Q: The target is a ChrR-like cupin domain-containing protein, with this sequence: MTHPEAIHFGENDLPFIDIGDGSQLKVLQLKRGEGLWIIENIFQAGYEVDKHKHTGPVWGYTSAGAWKYKEYDYVNRAGSFLYEPAGSVHTLQCVENNTRVWFQMYGSNINLDADDNITSIVDGQLTLDFYLAMCEEQGLPRPNVLVE

The starting binder is an antibody Fv: VH: QVQLQQSDAELVKPGASVKISCKASGYTSTKTKMHWAKQKPEQGLEWIGYIRPSTGETKYNEKFKGKATLTADKSSSTAYMQLNSLTSEDSAVYFCKRGFHRHWGQGTTLTVSS VL: DIQMTQSPASLSVSVGETVTITCRASENIDFMLAWYQQKQGKSPQLLVYAASMKGDGVPSRFSGSGSGTQYSLKINSLQSEDFGSYYCQHFGKTSQTFGGGTRLEIK

Predicted starting complex, target first:
């Protein structure tokens, strides 16, 4: 009987893709049966994610920089732990260059317009497909993302 | 910030060839594809093809095979598109762009007239 | 090659109205679609990538949506600077195809 082994990615084992003016995305893991997706972002000041609702819980850990939700006064800085319950709604705003955030997410992000109409739904599979396509476009090695 | 600077407008005679340049600055990765598109007056955009400057890899829209030839000079961060056997149907504005990214060249107007 | 059918080809509307432009792909393109705005005499500018992700600095009145073969760009409460042409583009496969475009004119 063999044990499952821990899987480790060092900083450079998976590439970051450029998603706009120095902001970047890396996909670390997708578990389809659980609806789990784990990503890492590097955001530049002024980067925004439109108002969106999470269908499942989200955990965020900030390793550098500063970012916030427009709806709240707190600012996520290095060492900040963030929990976003299922059903939470917010608008992400990056405050400092080279802000680095790790996210563990379940389910989907439902993007909303100003009148709270659904404009799109983003899940882990869409994000993985985009990440892989952009690796090819940007001439990066095809990443060995954990996919189950 | 990335800037793509294209060569100036060209006026040429039918049957000639022309070479349009696109110089990249600010973002210097030669691994990212450079795409080209054609737009005739009051018409839509057509994808011509791409080149990956780092390897010389190209891919062409079938419609433009034999018409367009894509090359790149890594040392100058410049991509080129040569158009051969020009006819009035080749009169258009030609754009370079990085993938579907937000960075487009300013366009190069080609006029083919006798 | 994947064909992109964009509609309408043109639209006359007033400032303050809401507009929806659609693109239909000949096969599933898995959200690999971008939207561009082009002002007269200018280069196209990215509005939306991956079907729904807004580009940097794009006003909140623009939104992209869709899945599979059917995609839309919505512009809420049009501003005078929004008139011009709009294009969708499929990317990330062996071919890349633009939609036929939509010319948005002031009524």
């Amino acid at each position: 009987m063999t044990h499952p082994e821990a899987i480790h990615f060092g900083e450079n084992d998976l590439p970051f893709i450029d998603i706009g003016d120095g902001s970047q995305l890396k996909v670390l893991q997708l578990k389809r049966g659980e609806g789990l997706w784990i990503i890492e972002n590097i955001f530049q000041a002024g980067y925004e994610v439109d108002k969106h609702k999470h269908t499942g819980p989200v955990w965020g850990y900030t390793s550098a920089g500063a970012w916030k939700y427009k709806e709240y006064d707190y600012v996520n800085r290095a060492g900040s732990f963030l929990y976003e319950p299922a059903g939470s709604v917010h608008t992400l705003q990056c405050v400092e260059n080279n802000t680095r955030v790790w996210f563990q997410m379940y389910g989907s992000n439902i993007n909303l317009d100003a009148d709270d109409n659904i404009t799109s739904i983003v899940d882990g599979q869409l994000t993985l497909d985009f990440y892989l396509a952009m690796c090819e476009e940007q001439g990066l090695p095809r990443p060995n993302v954990l996919v189950e | 910030q990335v800037q793509l600077q294209q060569s100036d407008a060209e006026l040429v005679k039918p049957g000639a060839s022309v070479k349009i340049s696109c110089k990249a600055s600010g973002y210097t990765s030669t691994k990212t594809k450079m795409h080209w598109a054609k737009q005739k007056p009051e018409q839509g955009l057509e994808w011509i093809g791409y080149i990956r400057p780092s390897t010389g890899e190209t891919k062409y829209n079938e419609k433009f095979k034999g018409k367009a030839t894509l090359t790149a000079d890594k040392s100058s961060s410049t991509a080129y598109m040569q158009l051969n056997s020009l006819t009035s149907e080749d009169s258009a504005v030609y754009f370079c762009k990085r993938g579907f990214h937000r960075h487009w060249g300013q366009g190069t107007t080609l006029t083919v007239s006798s | 090659d994947i064909q992109m059918t964009q509609s309408p080809a043109s639209l006359s509307v007033s400032v303050g109205e809401t507009v929806t432009i659609t693109c239909r792909a000949s096969e599933n393109i898995d959200f690999m679609l971008a939207w561009y705005q082009q002002k007269q005499g200018k280069s196209p500018q990215l509005l939306v990538y991956a079907a729904s992700m807004k580009g940097d600095g794009v006003p909140s009145r623009f939104s992209g949506s869709g899945s599979g073969t059917q995609y839309s760009l919505k512009i809420n409460s049009l501003q005078s600077e929004d008139f011009g042409s709009y294009y969708c583009q499929h990317f990330g496969k062996t071919s890349q195809t633009f939609g036929g475009g939509t010319r948005l004119e002031i009524k």

Where do they meet?

A: The site centers on a helical stretch of the target, with hydrophobic L126, F130 and M134 beside acidic D129, E136 and E137. Nearby strands and loops add I19, D21, D50 and S120. Numbering is sequential along each chain, not by an antibody scheme. All structures and binding effects here are computed and have not been tested experimentally.

Q: What does light-chain D30->R/D56->G do?

A: This candidate is predicted to bind more tightly and becomes the parent sequence. Light-chain D30 has no stable contact, whereas arginine just reaches target D129. Glycine removes a negative charge beside target D21. Both edits plausibly suit an acidic surface, though their effects cannot be separated.

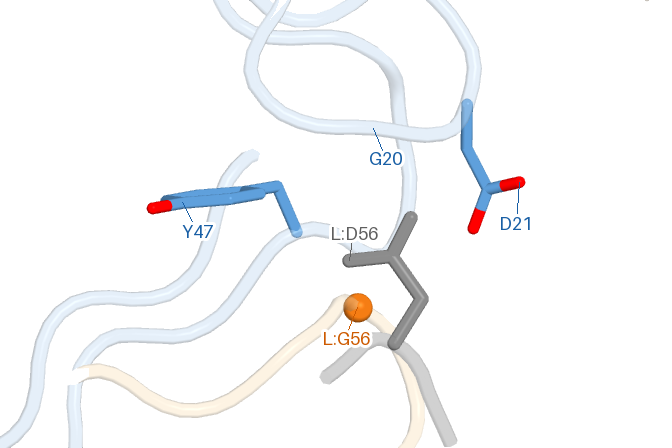
Light-chain D56->G is shown with the old side chain gray, the new orange, and target G20, D21 and Y47 blue. Each close-up shows one of several predicted models, with close polar atoms joined by dashes; the description keeps to bonds found in a majority of the models.

Q: And heavy-chain G99->F with light-chain F31->M?

A: The pair is predicted to stabilize the complex, and both edits carry forward. Glycine only brushes target E137, while phenylalanine rests against M134 and E137, perhaps filling empty space. Methionine preserves the contact with target L126.

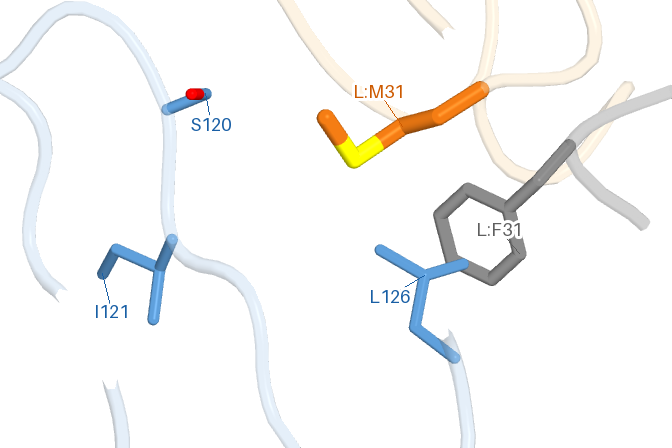
Light-chain F31->M appears with target S120, I121 and L126.

Q: What about heavy-chain T32->I/F99->G with light-chain Y49->A?

A: It is a poorer predicted binder, so the parent sequence stays. Isoleucine still meets target Q138, but glycine gives up the packing against M134 and E137. Alanine loses tyrosine's packing against target I19 and F130 and its hydrogen bond to Y47. Removing both rings probably loosens the fit.

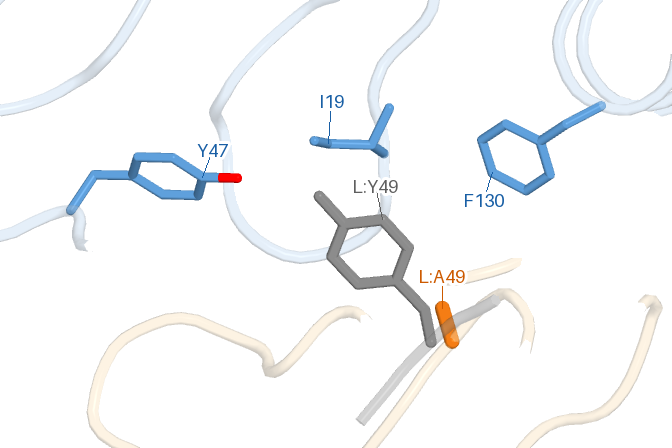
Light-chain Y49->A appears with target I19, Y47 and F130.

Q: How does heavy-chain H35->T/F99->T with light-chain R30->N fare?

A: It is predicted to bind much more weakly. Heavy-chain H35's hydrogen bond to target E137 disappears; heavy-chain T99 supplies another but lets go of target M134. Asparagine loses the salt bridge that light-chain R30 makes with target D129 in the parent sequence. Any of these losses could matter.

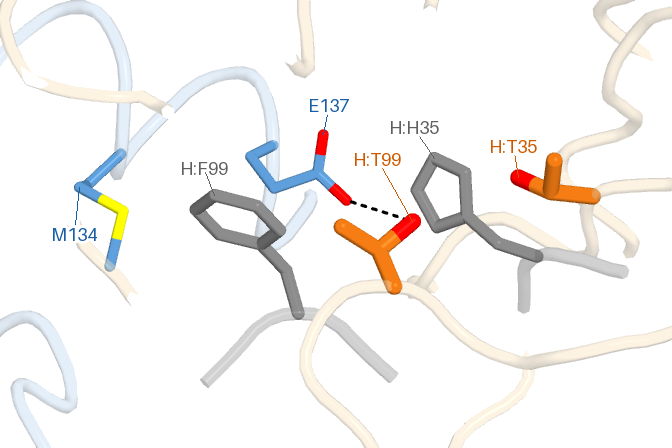
Heavy-chain H35->T/F99->T is drawn with target M134 and E137.

Q: What happens with heavy-chain K33->F/F99->K?

A: This is predicted to destabilize the complex greatly. Heavy-chain K33 forms salt bridges with target E136 and E137, plus a backbone hydrogen bond to E137, whereas phenylalanine only grazes the area. The new lysine pairs with target E137, but the binder shifts, suggesting that the charge cannot simply be relocated.

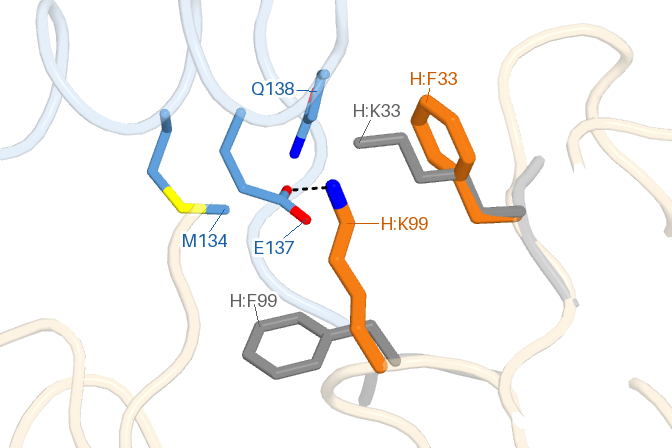
Heavy-chain K33->F/F99->K is shown with target M134, E137 and Q138, the old binder overlaid on the new pose.

Q: And heavy-chain K31->T/F99->N with light-chain K54->R?

A: Predicted binding is about the same, and the edits are not kept. Threonine adds hydrogen bonds to the target backbone at Q138 and G139, and arginine preserves the salt bridge to target D50. Asparagine trades packing against target M134 for a hydrogen bond to E137. Contacts with target F130 also thin out, so gains and losses may cancel.

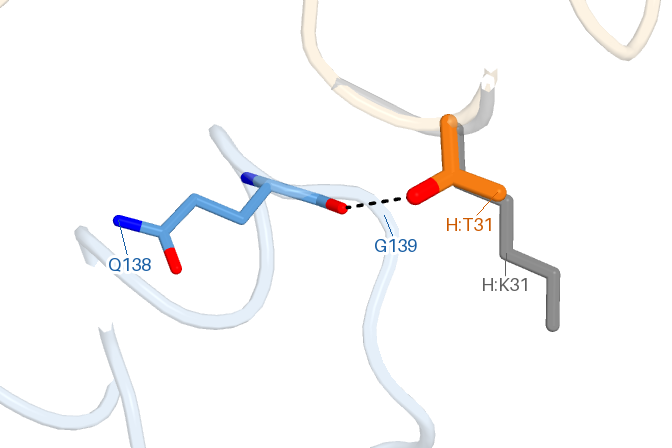
Heavy-chain K31->T appears with target Q138 and G139.

Q: What of heavy-chain T32->A with light-chain S52->L/F91->L?

A: The candidate is predicted to bind worse. Alanine still touches target Q138. Light-chain L52 exchanges hydrogen bonds to target N111 and S120 for nonpolar packing, while light-chain L91 loses the ring's contacts with target F130 and M134. The new packing apparently does not compensate.

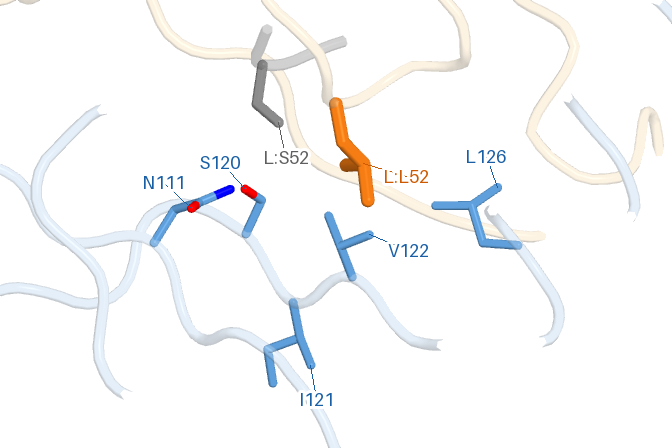
Light-chain S52->L is drawn with target N111, S120, I121, V122 and L126.

Q: How about heavy-chain T32->R with light-chain S52->G?

A: It is predicted to bind about equally well, so the parent sequence stands. Arginine gains a salt bridge to target D18, while glycine forfeits serine's hydrogen bonds. Either these offset each other or neither matters much.

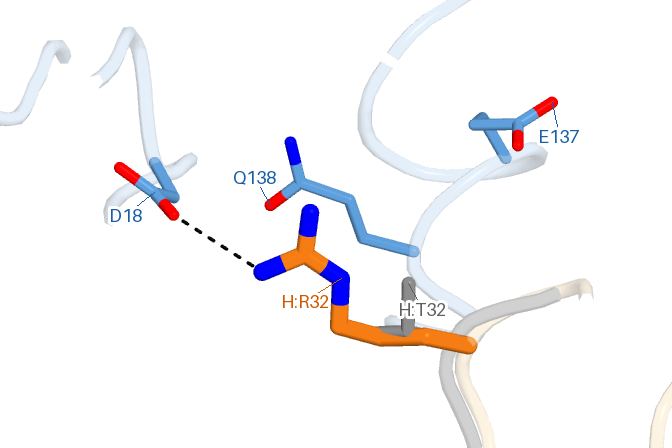
Heavy-chain T32->R appears with target D18, E137 and Q138.

Q: And heavy-chain S29->N/R102->I?

A: Predicted binding hardly changes, and neither edit is kept. Neither original residue steadily touches the target here. Asparagine only skims target Q138 and isoleucine makes no lasting contact, consistent with peripheral positions.

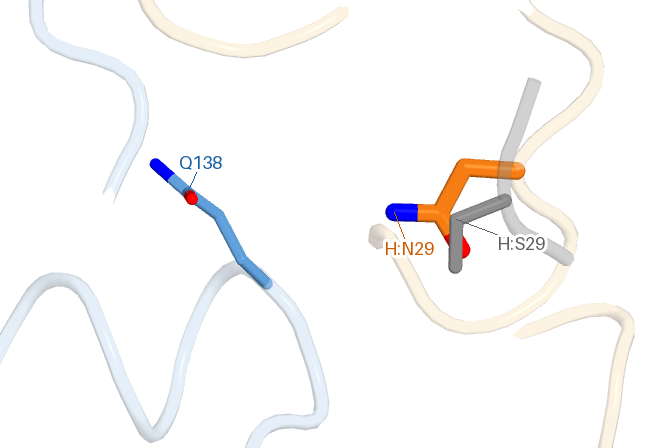
Heavy-chain S29->N is shown with target Q138.

Q: What does light-chain R30->I/G55->N do?

A: It is predicted to bind more weakly. Isoleucine cannot keep arginine's salt bridge to target D129, while light-chain position 55 only brushes target D21 either way. The lost charge pair is the likelier cause.

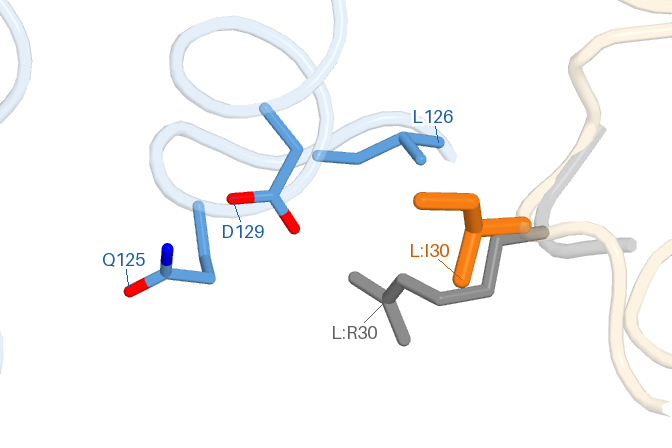
Light-chain R30->I appears with target Q125, L126 and D129.

Q: What about light-chain M32->K/Y49->W?

A: This candidate is inferior by the score. Methionine lies against target D129 and F130, but lysine finds no stable partner despite the nearby acid. Tryptophan keeps tyrosine's packing but loses its hydrogen bond to target Y47. Positive charge seemingly needs the right geometry to help.

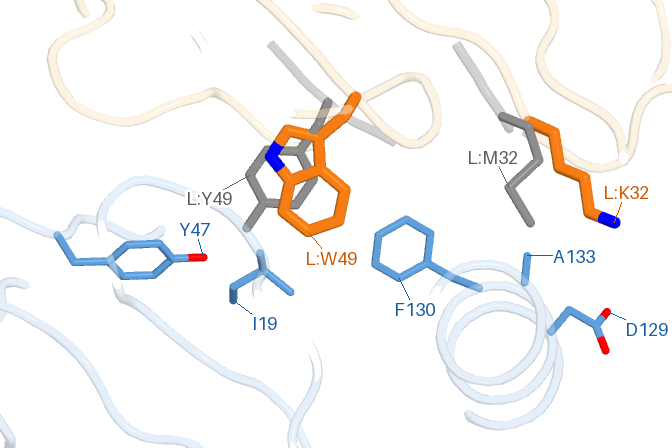
Light-chain M32->K/Y49->W is drawn with target I19, Y47, D129, F130 and A133.

Q: How does heavy-chain K33->R/R52->W/F99->L fare?

A: It is a far poorer predicted binder. Heavy-chain R33 still pairs with target E137, but tryptophan lies against target Q138 and G139, and both salt bridges to E136 vanish. Leucine also loses contact with target M134. Leaving that glutamate unpaired may explain much of the drop.

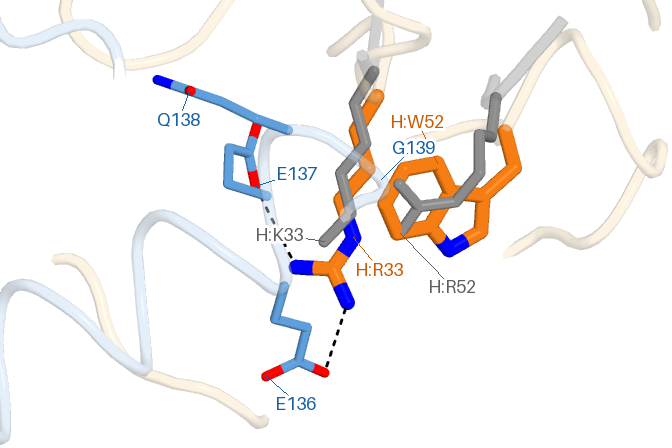
Heavy-chain K33->R/R52->W appears with target E136, E137, Q138 and G139.

Q: And heavy-chain S29->N/F100->N with light-chain M31->L?

A: This candidate is predicted to bind better and becomes the parent sequence. Leucine touches target S120 as well as L126, and heavy-chain R102 now meets target D21. Heavy-chain N29 only grazes target Q138, while heavy-chain N100 gives up packing against target I19, F130 and M134. The contacts do not clearly explain the gain.

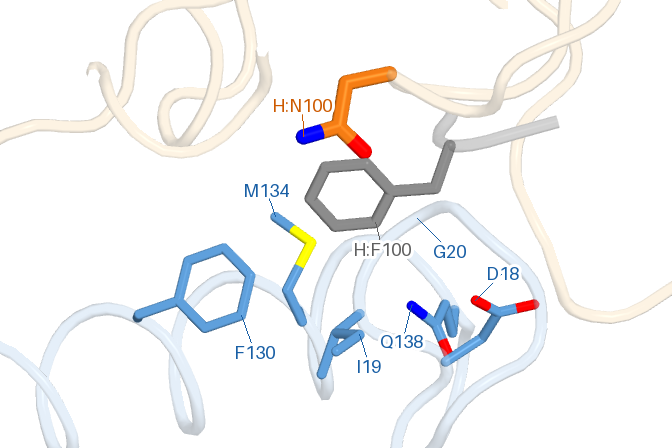
Heavy-chain F100->N is shown with target D18, I19, G20, F130, M134 and Q138.

Q: What happens with heavy-chain R52->L and light-chain S52->I?

A: Together they are predicted to destabilize the complex. Leucine loses arginine's salt bridge to target E136 and its hydrogen bonds to the target backbone, and heavy-chain K33 releases that glutamate too. Isoleucine drops the hydrogen bond to target S120. The lost polar contacts are a plausible cause.

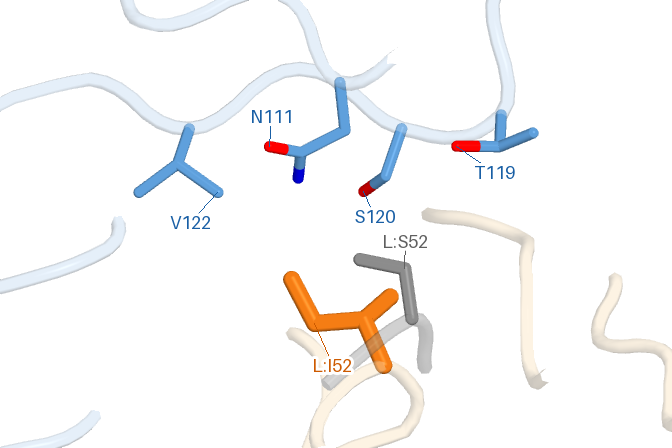
Light-chain S52->I appears with target N111, T119, S120 and V122.

Q: What of heavy-chain K31->R with light-chain Y49->D/F91->S?

A: It is roughly level by the score, so the parent sequence stays. Arginine adds a hydrogen bond to the backbone of target Q138. Aspartate loses contact with target I19, and serine loses the packing against target F130 and M134. Both rings may be dispensable here, or the new bond may compensate.

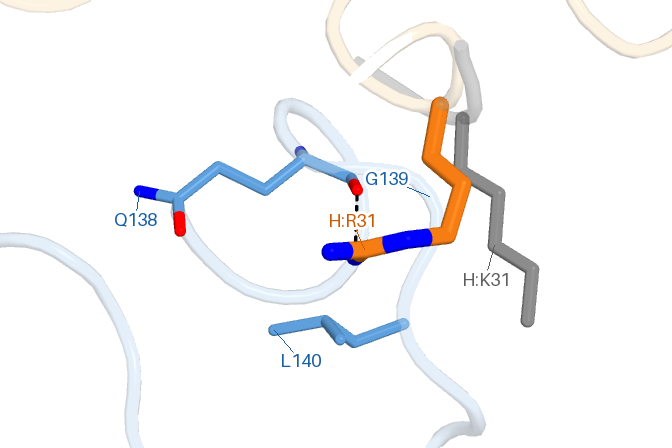
Heavy-chain K31->R is drawn with target Q138, G139 and L140.

Q: And heavy-chain K33->N with light-chain S52->N?

A: The pair is predicted to bind far worse. Light-chain N52 keeps the hydrogen bond to target S120. Heavy-chain N33 bonds to the backbone of target E136 and E137 but loses both salt bridges, suggesting that neutral hydrogen bonds cannot replace the charge.

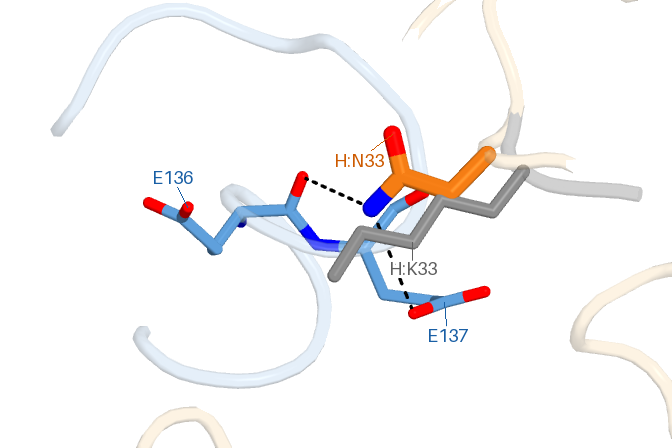
Heavy-chain K33->N appears with target E136 and E137.

Q: Which candidate is best overall?

A: The one carrying heavy-chain S29->N/G99->F/F100->N and light-chain D30->R/F31->L/D56->G, which is predicted to bind far more tightly than the start: VH: QVQLQQSDAELVKPGASVKISCKASGYTNTKTKMHWAKQKPEQGLEWIGYIRPSTGETKYNEKFKGKATLTADKSSSTAYMQLNSLTSEDSAVYFCKRFNHRHWGQGTTLTVSS VL: DIQMTQSPASLSVSVGETVTITCRASENIRLMLAWYQQKQGKSPQLLVYAASMKGGGVPSRFSGSGSGTQYSLKINSLQSEDFGSYYCQHFGKTSQTFGGGTRLEIK

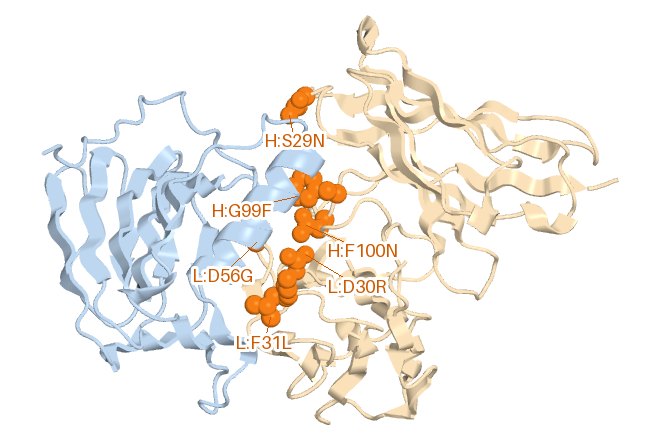
The final complex shows the target in pale blue and the binder in pale orange, with side chains that differ from the start as orange spheres.

Q: What does this target want from a binder?

A: The predictions favor well-placed positive charge: heavy-chain K33 and R52 at target E136 and E137, supported by a hydrogen bond from heavy-chain H35, and light-chain R30 at target D129. Lysine or arginine at light-chain position 54 can pair with target D50.

They also favor hydrophobic packing, with heavy-chain F99 against target M134, light-chain L31 against target L126, and light-chain M32 along the helix. Light-chain position 52 appears to prefer a small side chain, while heavy-chain position 100 need not be aromatic.

The predictions argue against replacing heavy-chain K33, leaving target E136 unpaired, or putting acidic residues at light-chain positions 30 and 56. Because every candidate combines edits, each single-position preference remains an inference.